Target, a CheW-like domain-containing protein from Campylobacterales: MEDYIIFTIGDNYYALSVASIQRIIQVPSVTAIPNAHPMVEGMMSYEDRVIKVANFRAMMGMESFEESATGKSQKLLIYQTENAFFGIKVDQIEDIKSLDCSTLKHVDRLEANVSFVEMNGVIEIDDKLVNVIKSVTLPMKEREYNGNINGE

Starting minibinder, 72 residues: SIVVRNILNYVRELVEIVKDSPKYSLPMMLKSGVGFRLEIDKGHYSLKIYRGKDILFEIESSDVDEFLKLIQ

Predicted complex (target, then binder):
């Protein structure tokens, strides 16, 4: 059993392991980066660092049409793994649930990590199909203030 | 193309899992710039594979067995 954060973007349900989420915060000001990679929404200040914010809609090939006008606070997941440290904006956090990965309906991933958002599979929770995310990869085209690029 | 074939294989497996759902949507963008969108809505099945504005593959059916045959 492992704990998962269940959230929405548009009408789609997703889950990320709590182990990959350092913190959930209110969305701060996100500063656009001129000529940024399309998968990078911008940057934000976080705990005296500057980190990128992923454009998750672009990573999923979603249209960037204006969301329905709830105006309600989106949340930001601080996604942190051994090889990742960035923010992901989500529309609503629905629940945190313990999931048994043996009941996950696994779908073989596309070959060789060819997607920005890699899926583990699909599970039904409360009559909703939830896409379980294995990992999110953000292109490292621009320097981060933490100096994880060549020439530092 | 190999990218389109890999997407078709992935979608075929996914449809076997989700085909009885009244609603399911999976848009996805690959690092190559190829994207796809699988949609299921009340027994209607659609898949579009694209690069930018170019449609590389597109199919719809209201018969899941026909849909699966056409993407194999």
């Amino acid at each position: 059993m492992e704990d998962y954060i269940i959230f929405t973007i548009g009408d789609n349900y997703y889950a990320l392991s709590v182990a990959s989420i350092q913190r959930i915060i209110q969305v701060p000001s996100v500063t656009a980066i001129p000529n940024a990679h399309p998968m990078v929404e911008g940057m934000m200040s976080y705990e005296d660092r500057v980190i990128k914010v992923a454009n998750f809609r672009a990573m999923m090939g979603m249209e960037s049409f204006e969301e329905s006008a709830t105006g309600k606070s989106q949340k930001l997941l601080i996604y942190q793994t051994e090889n990742a440290f960035f923010g992901i904006k989500v529309d609503q956090i629905e629940d945190i649930k313990s999931l048994d990965c043996s009941t996950l309906k696994h779908v073989d991933r596309l070959e060789a990590n060819v997607s920005f958002v890699e899926m583990n599979g699909v599970i039904e929770i409360d009559d909703k199909l939830v896409n379980v995310i294995k990992s999110v990869t953000l292109p490292m085209k621009e320097r981060e203030y933490n100096g994880n690029i060549n020439g530092e | 193309s190999i990218v389109v074939r890999n997407i078709l294989n992935y979608v075929r497996e996914l449809v076997e899992i989700v085909k009885d759902s009244p609603k399911y949507s999976l848009p996805m963008m690959l690092k190559s710039g190829v994207g796809f969108r699988l949609e299921i809505d009340k027994g209607h099945y659609s898949l579009k594979i694209y690069r930018g504005k170019d449609i590389l593959f597109e199919i719809e059916s209201s018969d899941v067995d026909e849909f699966l045959k056409l993407i194999q």

The binder's first helix lies against target K105, V107 to L110 and L129. Its first strand makes backbone hydrogen bonds to target M59 and M60, and the following loop meets target V114 to F116. All structures and outcomes here come from computation, and no affinity has been measured. Residues belong to the binder unless marked as the target's, and each trial modifies the incumbent, the best design up to that point.

Trial 1 combines V18->W and M28->I. V18 touches target L129, while M28 rests on target M119 and pairs with the backbone of target M60. What happens to predicted binding is that it goes down. The variant has no reliable placement; a bulky indole or a branched isoleucine may fit poorly where the original side chain sat.

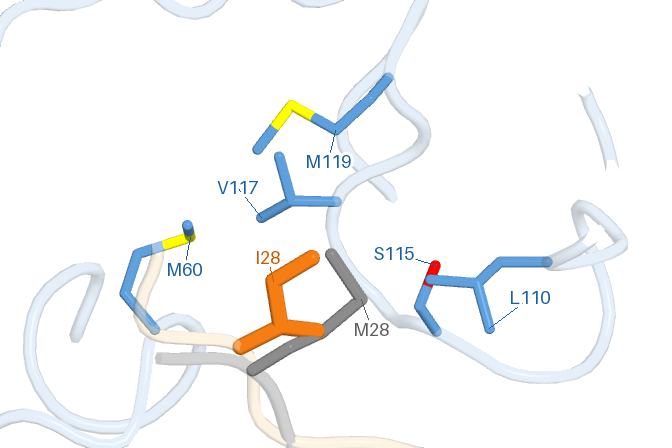
M28->I near target M60 and M119, with the old side chain gray, the new one orange and target residues blue. Here and below, any dashes link polar atoms that lie close in one sampled model; the text goes by what most predictions agree on, which may be fewer bonds.

Trial 2 makes L14->Y and K23->Y. L14 contacts target V107, and K23 grazes target D11 and L129. If both are applied, binding is predicted to go up. Y14 spans target V107 and V122, Y23 only brushes target L129, and S25 gains a hydrogen bond to target N12. The ring's reach across the valines may help, although neither replacement is tested alone. This variant becomes the incumbent.

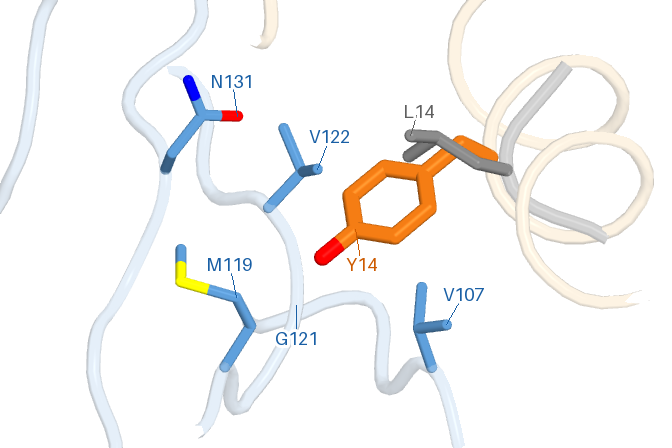
L14->Y beside target V107 and V122.

Trial 3 pairs P27->H with M29->K. P27 sits against target N12, Y14 and M62, and M29 against target M60 and G61. The predicted annotation is strongly affinity-reducing. No dependable complex emerges, perhaps because polar groups are costly to bury among methionines.

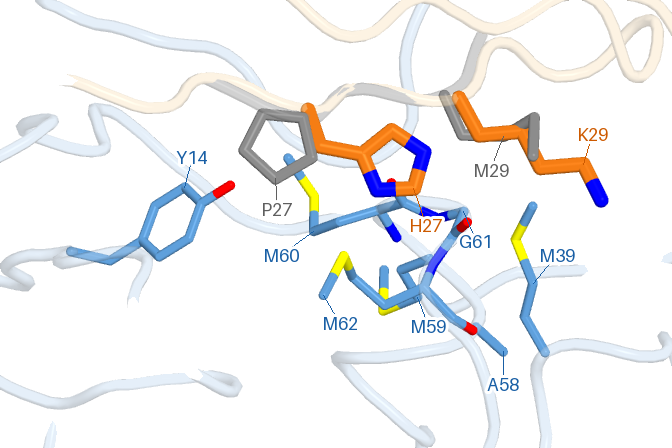
P27->H and M29->K, overlaid on the earlier pose, near target Y14, M60 and M62.

Trial 4 introduces L26->Y and L30->R. L26 contacts target N131, and L30 lightly touches target L110, V114 and S115. The variant's predicted affinity sinks far below the incumbent's. Its position is uncertain, so contacts cannot separate crowding by tyrosine from a poorly accommodated arginine charge.

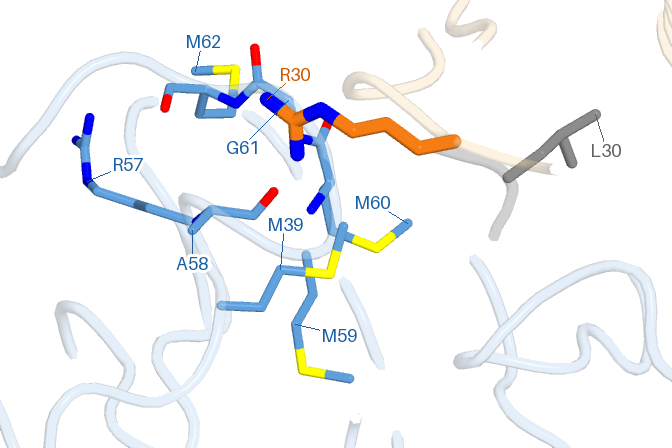
L30->R, overlaid on the earlier pose, with target R57 to M62.

Trial 5 tests S21->D and P27->K. S21 lies on target L129, and P27 on target N12, Y14 and M62. Once these are introduced, the design becomes a much weaker binder in the model, with no trustworthy pose. Aspartate could be repelled by target E124 and D127, and lysine may be ill suited to the largely nonpolar patch.

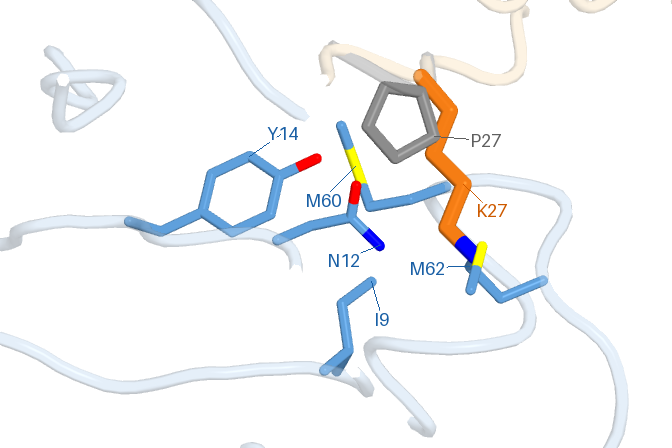
P27->K, overlaid on the earlier pose, near target N12, Y14 and M62.

Trial 6 makes E13->Q and P27->W. E13 hydrogen-bonds to the backbone of target D108, close to that residue's negative charge; P27 has the same neighbors as before. The computed reading is a probable gain in affinity. Q13 keeps the hydrogen bond without the like charge, and W27 settles on target M62. Relieved repulsion and a larger nonpolar surface could each contribute. Both are carried forward.

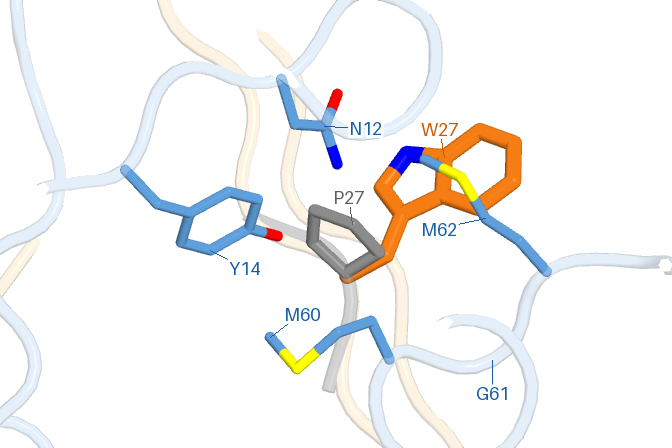
P27->W with target N12, Y14 and M62.

Trial 7 combines V18->L and M29->I. V18 touches target V122 and L129; M29 touches target M39, M59 and G61 and bonds to the backbone of target M59. What happens to modelled binding is that it stays about the same. L18 keeps the valine's partners, while I29 retains target M39 and G61 but loses target M59. Similar hydrophobic side chains appear tolerable, and the incumbent stays.

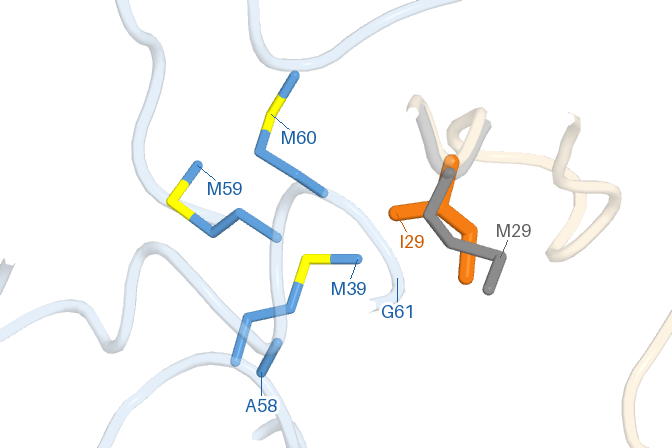
M29->I near target M39, M59 and G61.

Trial 8 pairs E16->K with M29->K. E16 has no persistent target contact, whereas M29 lies against target M39, M59 and G61. With these applied, binding is expected to fall sharply. Again no pose is reliable. The shared lysine at 29 in this trial and trial 3 suggests, without proving, that a charge is unwelcome where methionine and isoleucine fit.

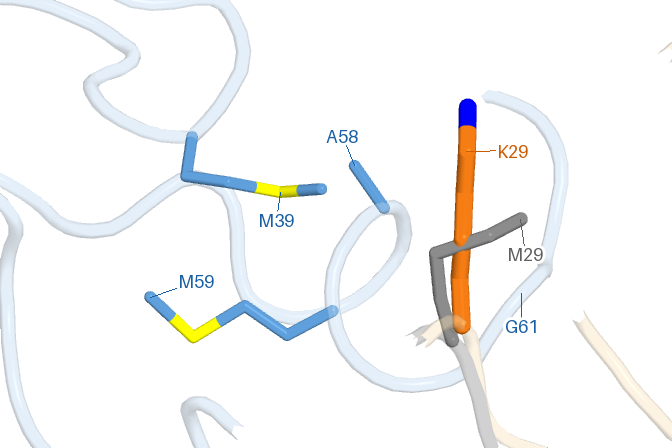
M29->K, overlaid on the earlier pose, near target M39, M59 and G61.

Trial 9 introduces Y14->M and Y50->Q. Y14 covers target V107 and V122, and Y50 grazes target G61. The computed annotation is affinity-reducing. M14 reaches both valines, but Q50 makes no lasting contact. Elsewhere, V18 leaves target V122, and hydrogen bonds from N6 to target E111 and from M29 to target M59 disappear. These scattered changes do not single out either replacement.

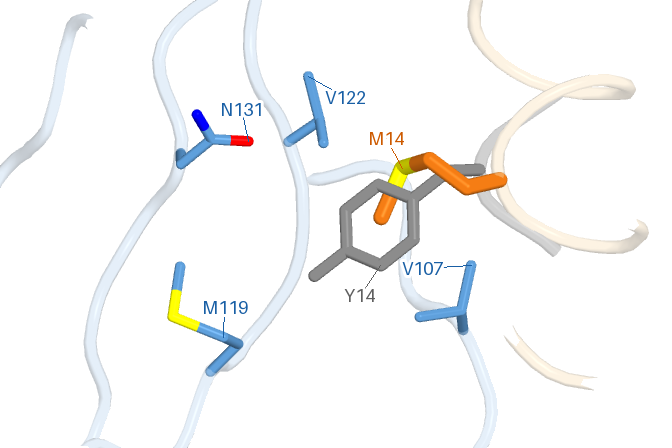
Y14->M beside target V107 and V122.

Trial 10 tests Y23->M and L30->I. Y23 barely reaches target L129, and L30 skims target L110 and V114 to F116. The variant's predicted affinity stays roughly level with the incumbent's. M23 remains marginal, while I30 sits more firmly on target L110 and V114. Loss of the backbone bond between M29 and target M59 may offset that packing. Neither replacement is kept.

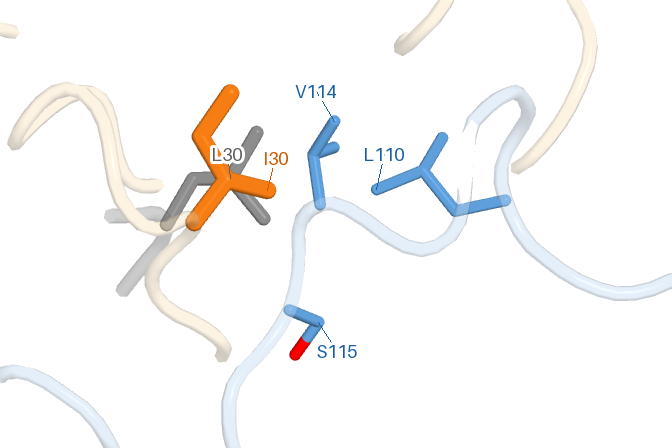
L30->I with target L110, V114 and S115.

Trial 11 makes Y14->L and S25->Q. Y14 contacts target V107 and V122; S25 hydrogen-bonds to target N12 and, through its backbone, to target N131. The design becomes neither appreciably tighter nor weaker in the prediction. L14 gives up target V122, and Q25 keeps only the backbone bond. Tyrosine at 14 thus seems dispensable here, which tempers the interpretation of trial 2. The incumbent is unchanged.

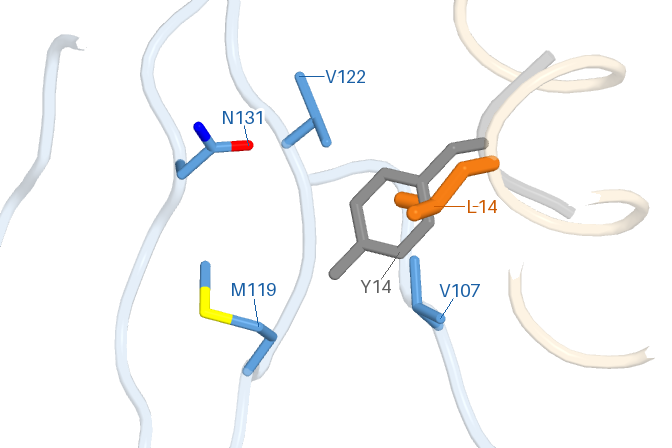
Y14->L beside target V107 and V122.

Trial 12 combines N6->Q and Q13->S. N6 hydrogen-bonds to target E111, while Q13 touches target V107 and bonds to the backbone of target D108. The modelled reading is probably no real difference. Both new residues preserve these interactions, suggesting that neutral polar groups of different lengths can serve. The incumbent stands.

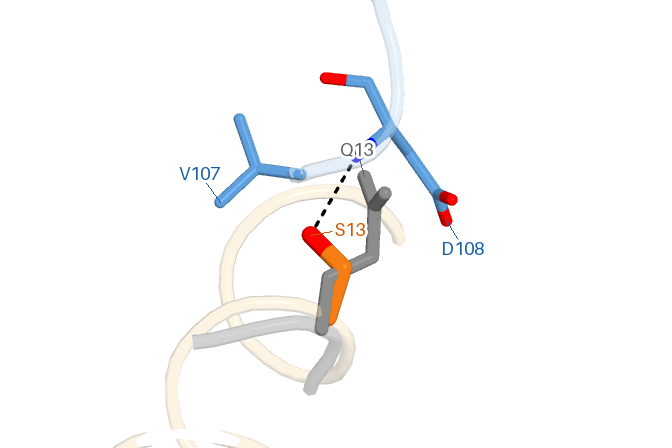
Q13->S with target V107 and D108.

Trial 13 pairs S21->H with E39->R. S21 rests on target L129, and E39 makes no regular contact. What happens to predicted binding is that it rises. H21 keeps target L129 and adds hydrogen bonds to target E124 and the backbone of target D127, while R39 forms a salt bridge with target D11. Both plausibly complement the target's acidic groups, though their shares are unknown. The variant is the new incumbent.

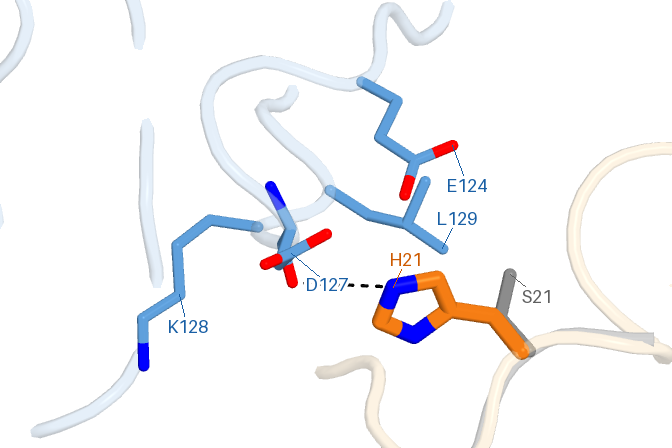
S21->H among target E124, D127 and L129.

Trial 14 introduces K31->P and K53->D. K31 lies along target V114 to F116 with a backbone hydrogen bond to target V114, and K53 brushes target S64 and F65. If these are applied, computed binding goes down. P31 keeps the packing but loses the bond, consistent with proline's lack of an amide hydrogen. D53 has no stable contact, and H21 loses its bond to target E124.

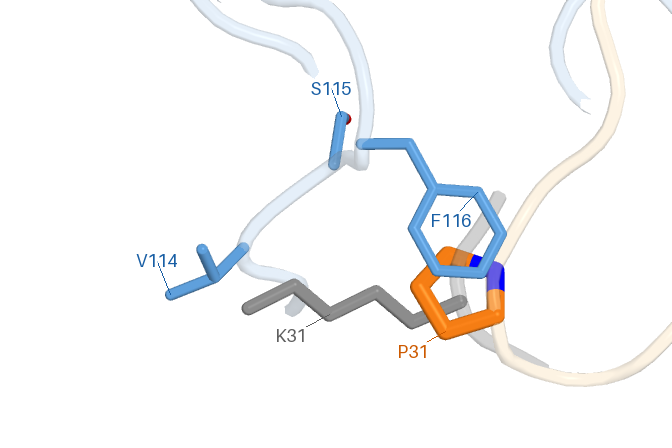
K31->P against target V114, S115 and F116.

Trial 15 tests K31->P with S62->N. K31 is bonded to target V114 as before, and S62 has no consistent partner. The predicted annotation is strongly affinity-reducing. The backbone bond again vanishes, as do contacts of W27 with target F65 and M29 with target M59, and a salt bridge from R37 to target D11. N62 gains no contact, so proline is the likelier cause, although the size of the drop is not clearly explained.

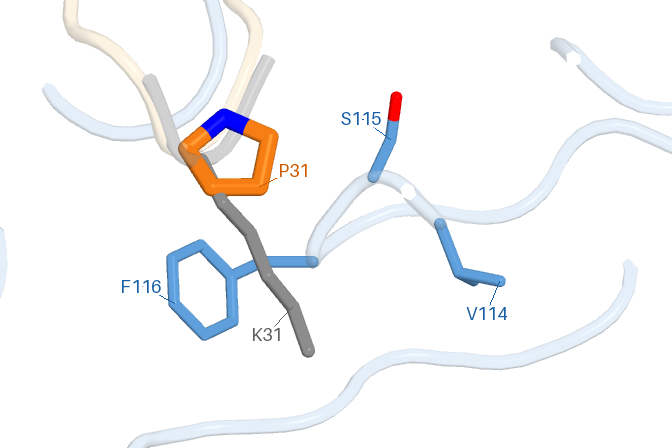
K31->P beside target V114 to F116.

Trial 16 makes W27->P and K31->P. W27 now spreads across target N12, M60 to M62, F65 and E66, and K31 retains its bond to target V114. The variant's expected affinity sinks below the incumbent's. P27 covers only target N12, M60 and M62, and P31 again lacks the backbone bond. Every variant with P31 fares worse, which implicates it, though it is never tested alone.

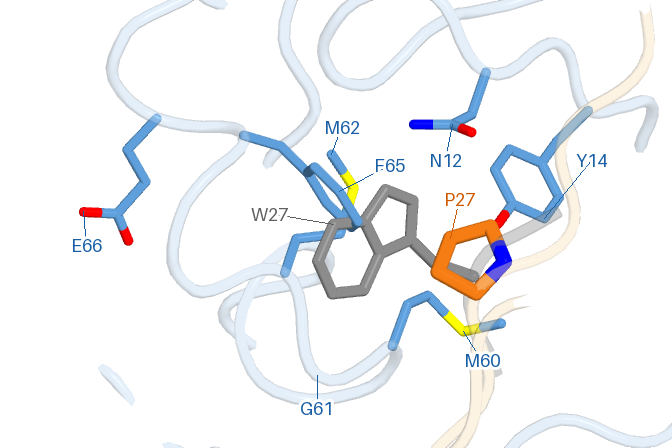
W27->P with target N12, M60, M62 and F65.

The best design is that of trial 13, carrying E13->Q, L14->Y, S21->H, K23->Y, P27->W and E39->R. It has a confidently modelled interface and is predicted to bind far better than the start.

Final sequence: SIVVRNILNYVRQYVEIVKDHPYYSLWMMLKSGVGFRLRIDKGHYSLKIYRGKDILFEIESSDVDEFLKLIQ

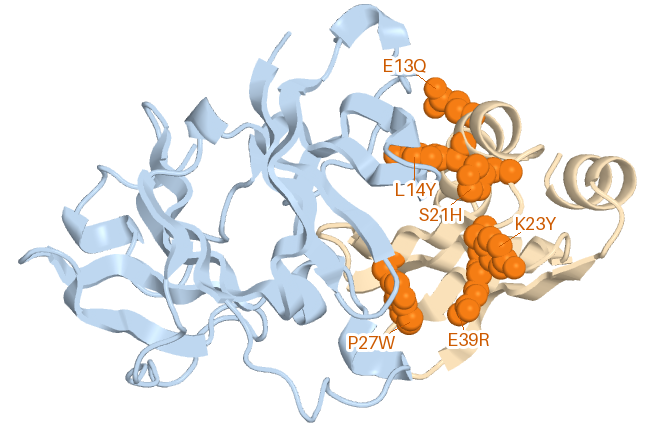
The final complex, with the target pale blue, the binder pale orange and side chains that differ from the start as orange spheres.

The predictions favor a hydrophobic helix face, formed by positions 10, 14, 17 and 18, over target V107, L110, V122 and L129, with tyrosine or leucine at 14 and valine or leucine at 18. On the first strand they favor Y24 against target N131, tryptophan at 27, methionine at 28, and methionine or isoleucine at 29 along target M59 to M62, followed by leucine or isoleucine at 30. Backbone hydrogen bonds from positions 28 and 31 to target M60 and V114 appear worth preserving.

Around this core, the modelled preference is for a neutral polar residue at 13 beside target D108, histidine at 21 toward target E124, and arginines at 37 and 39 facing target D11. With the caveat that every replacement was tested in a pair, the predictions argue against positive charge at 27, 29 or 30, aspartate at 21, proline at 31, and possibly large rings at 18 or 26.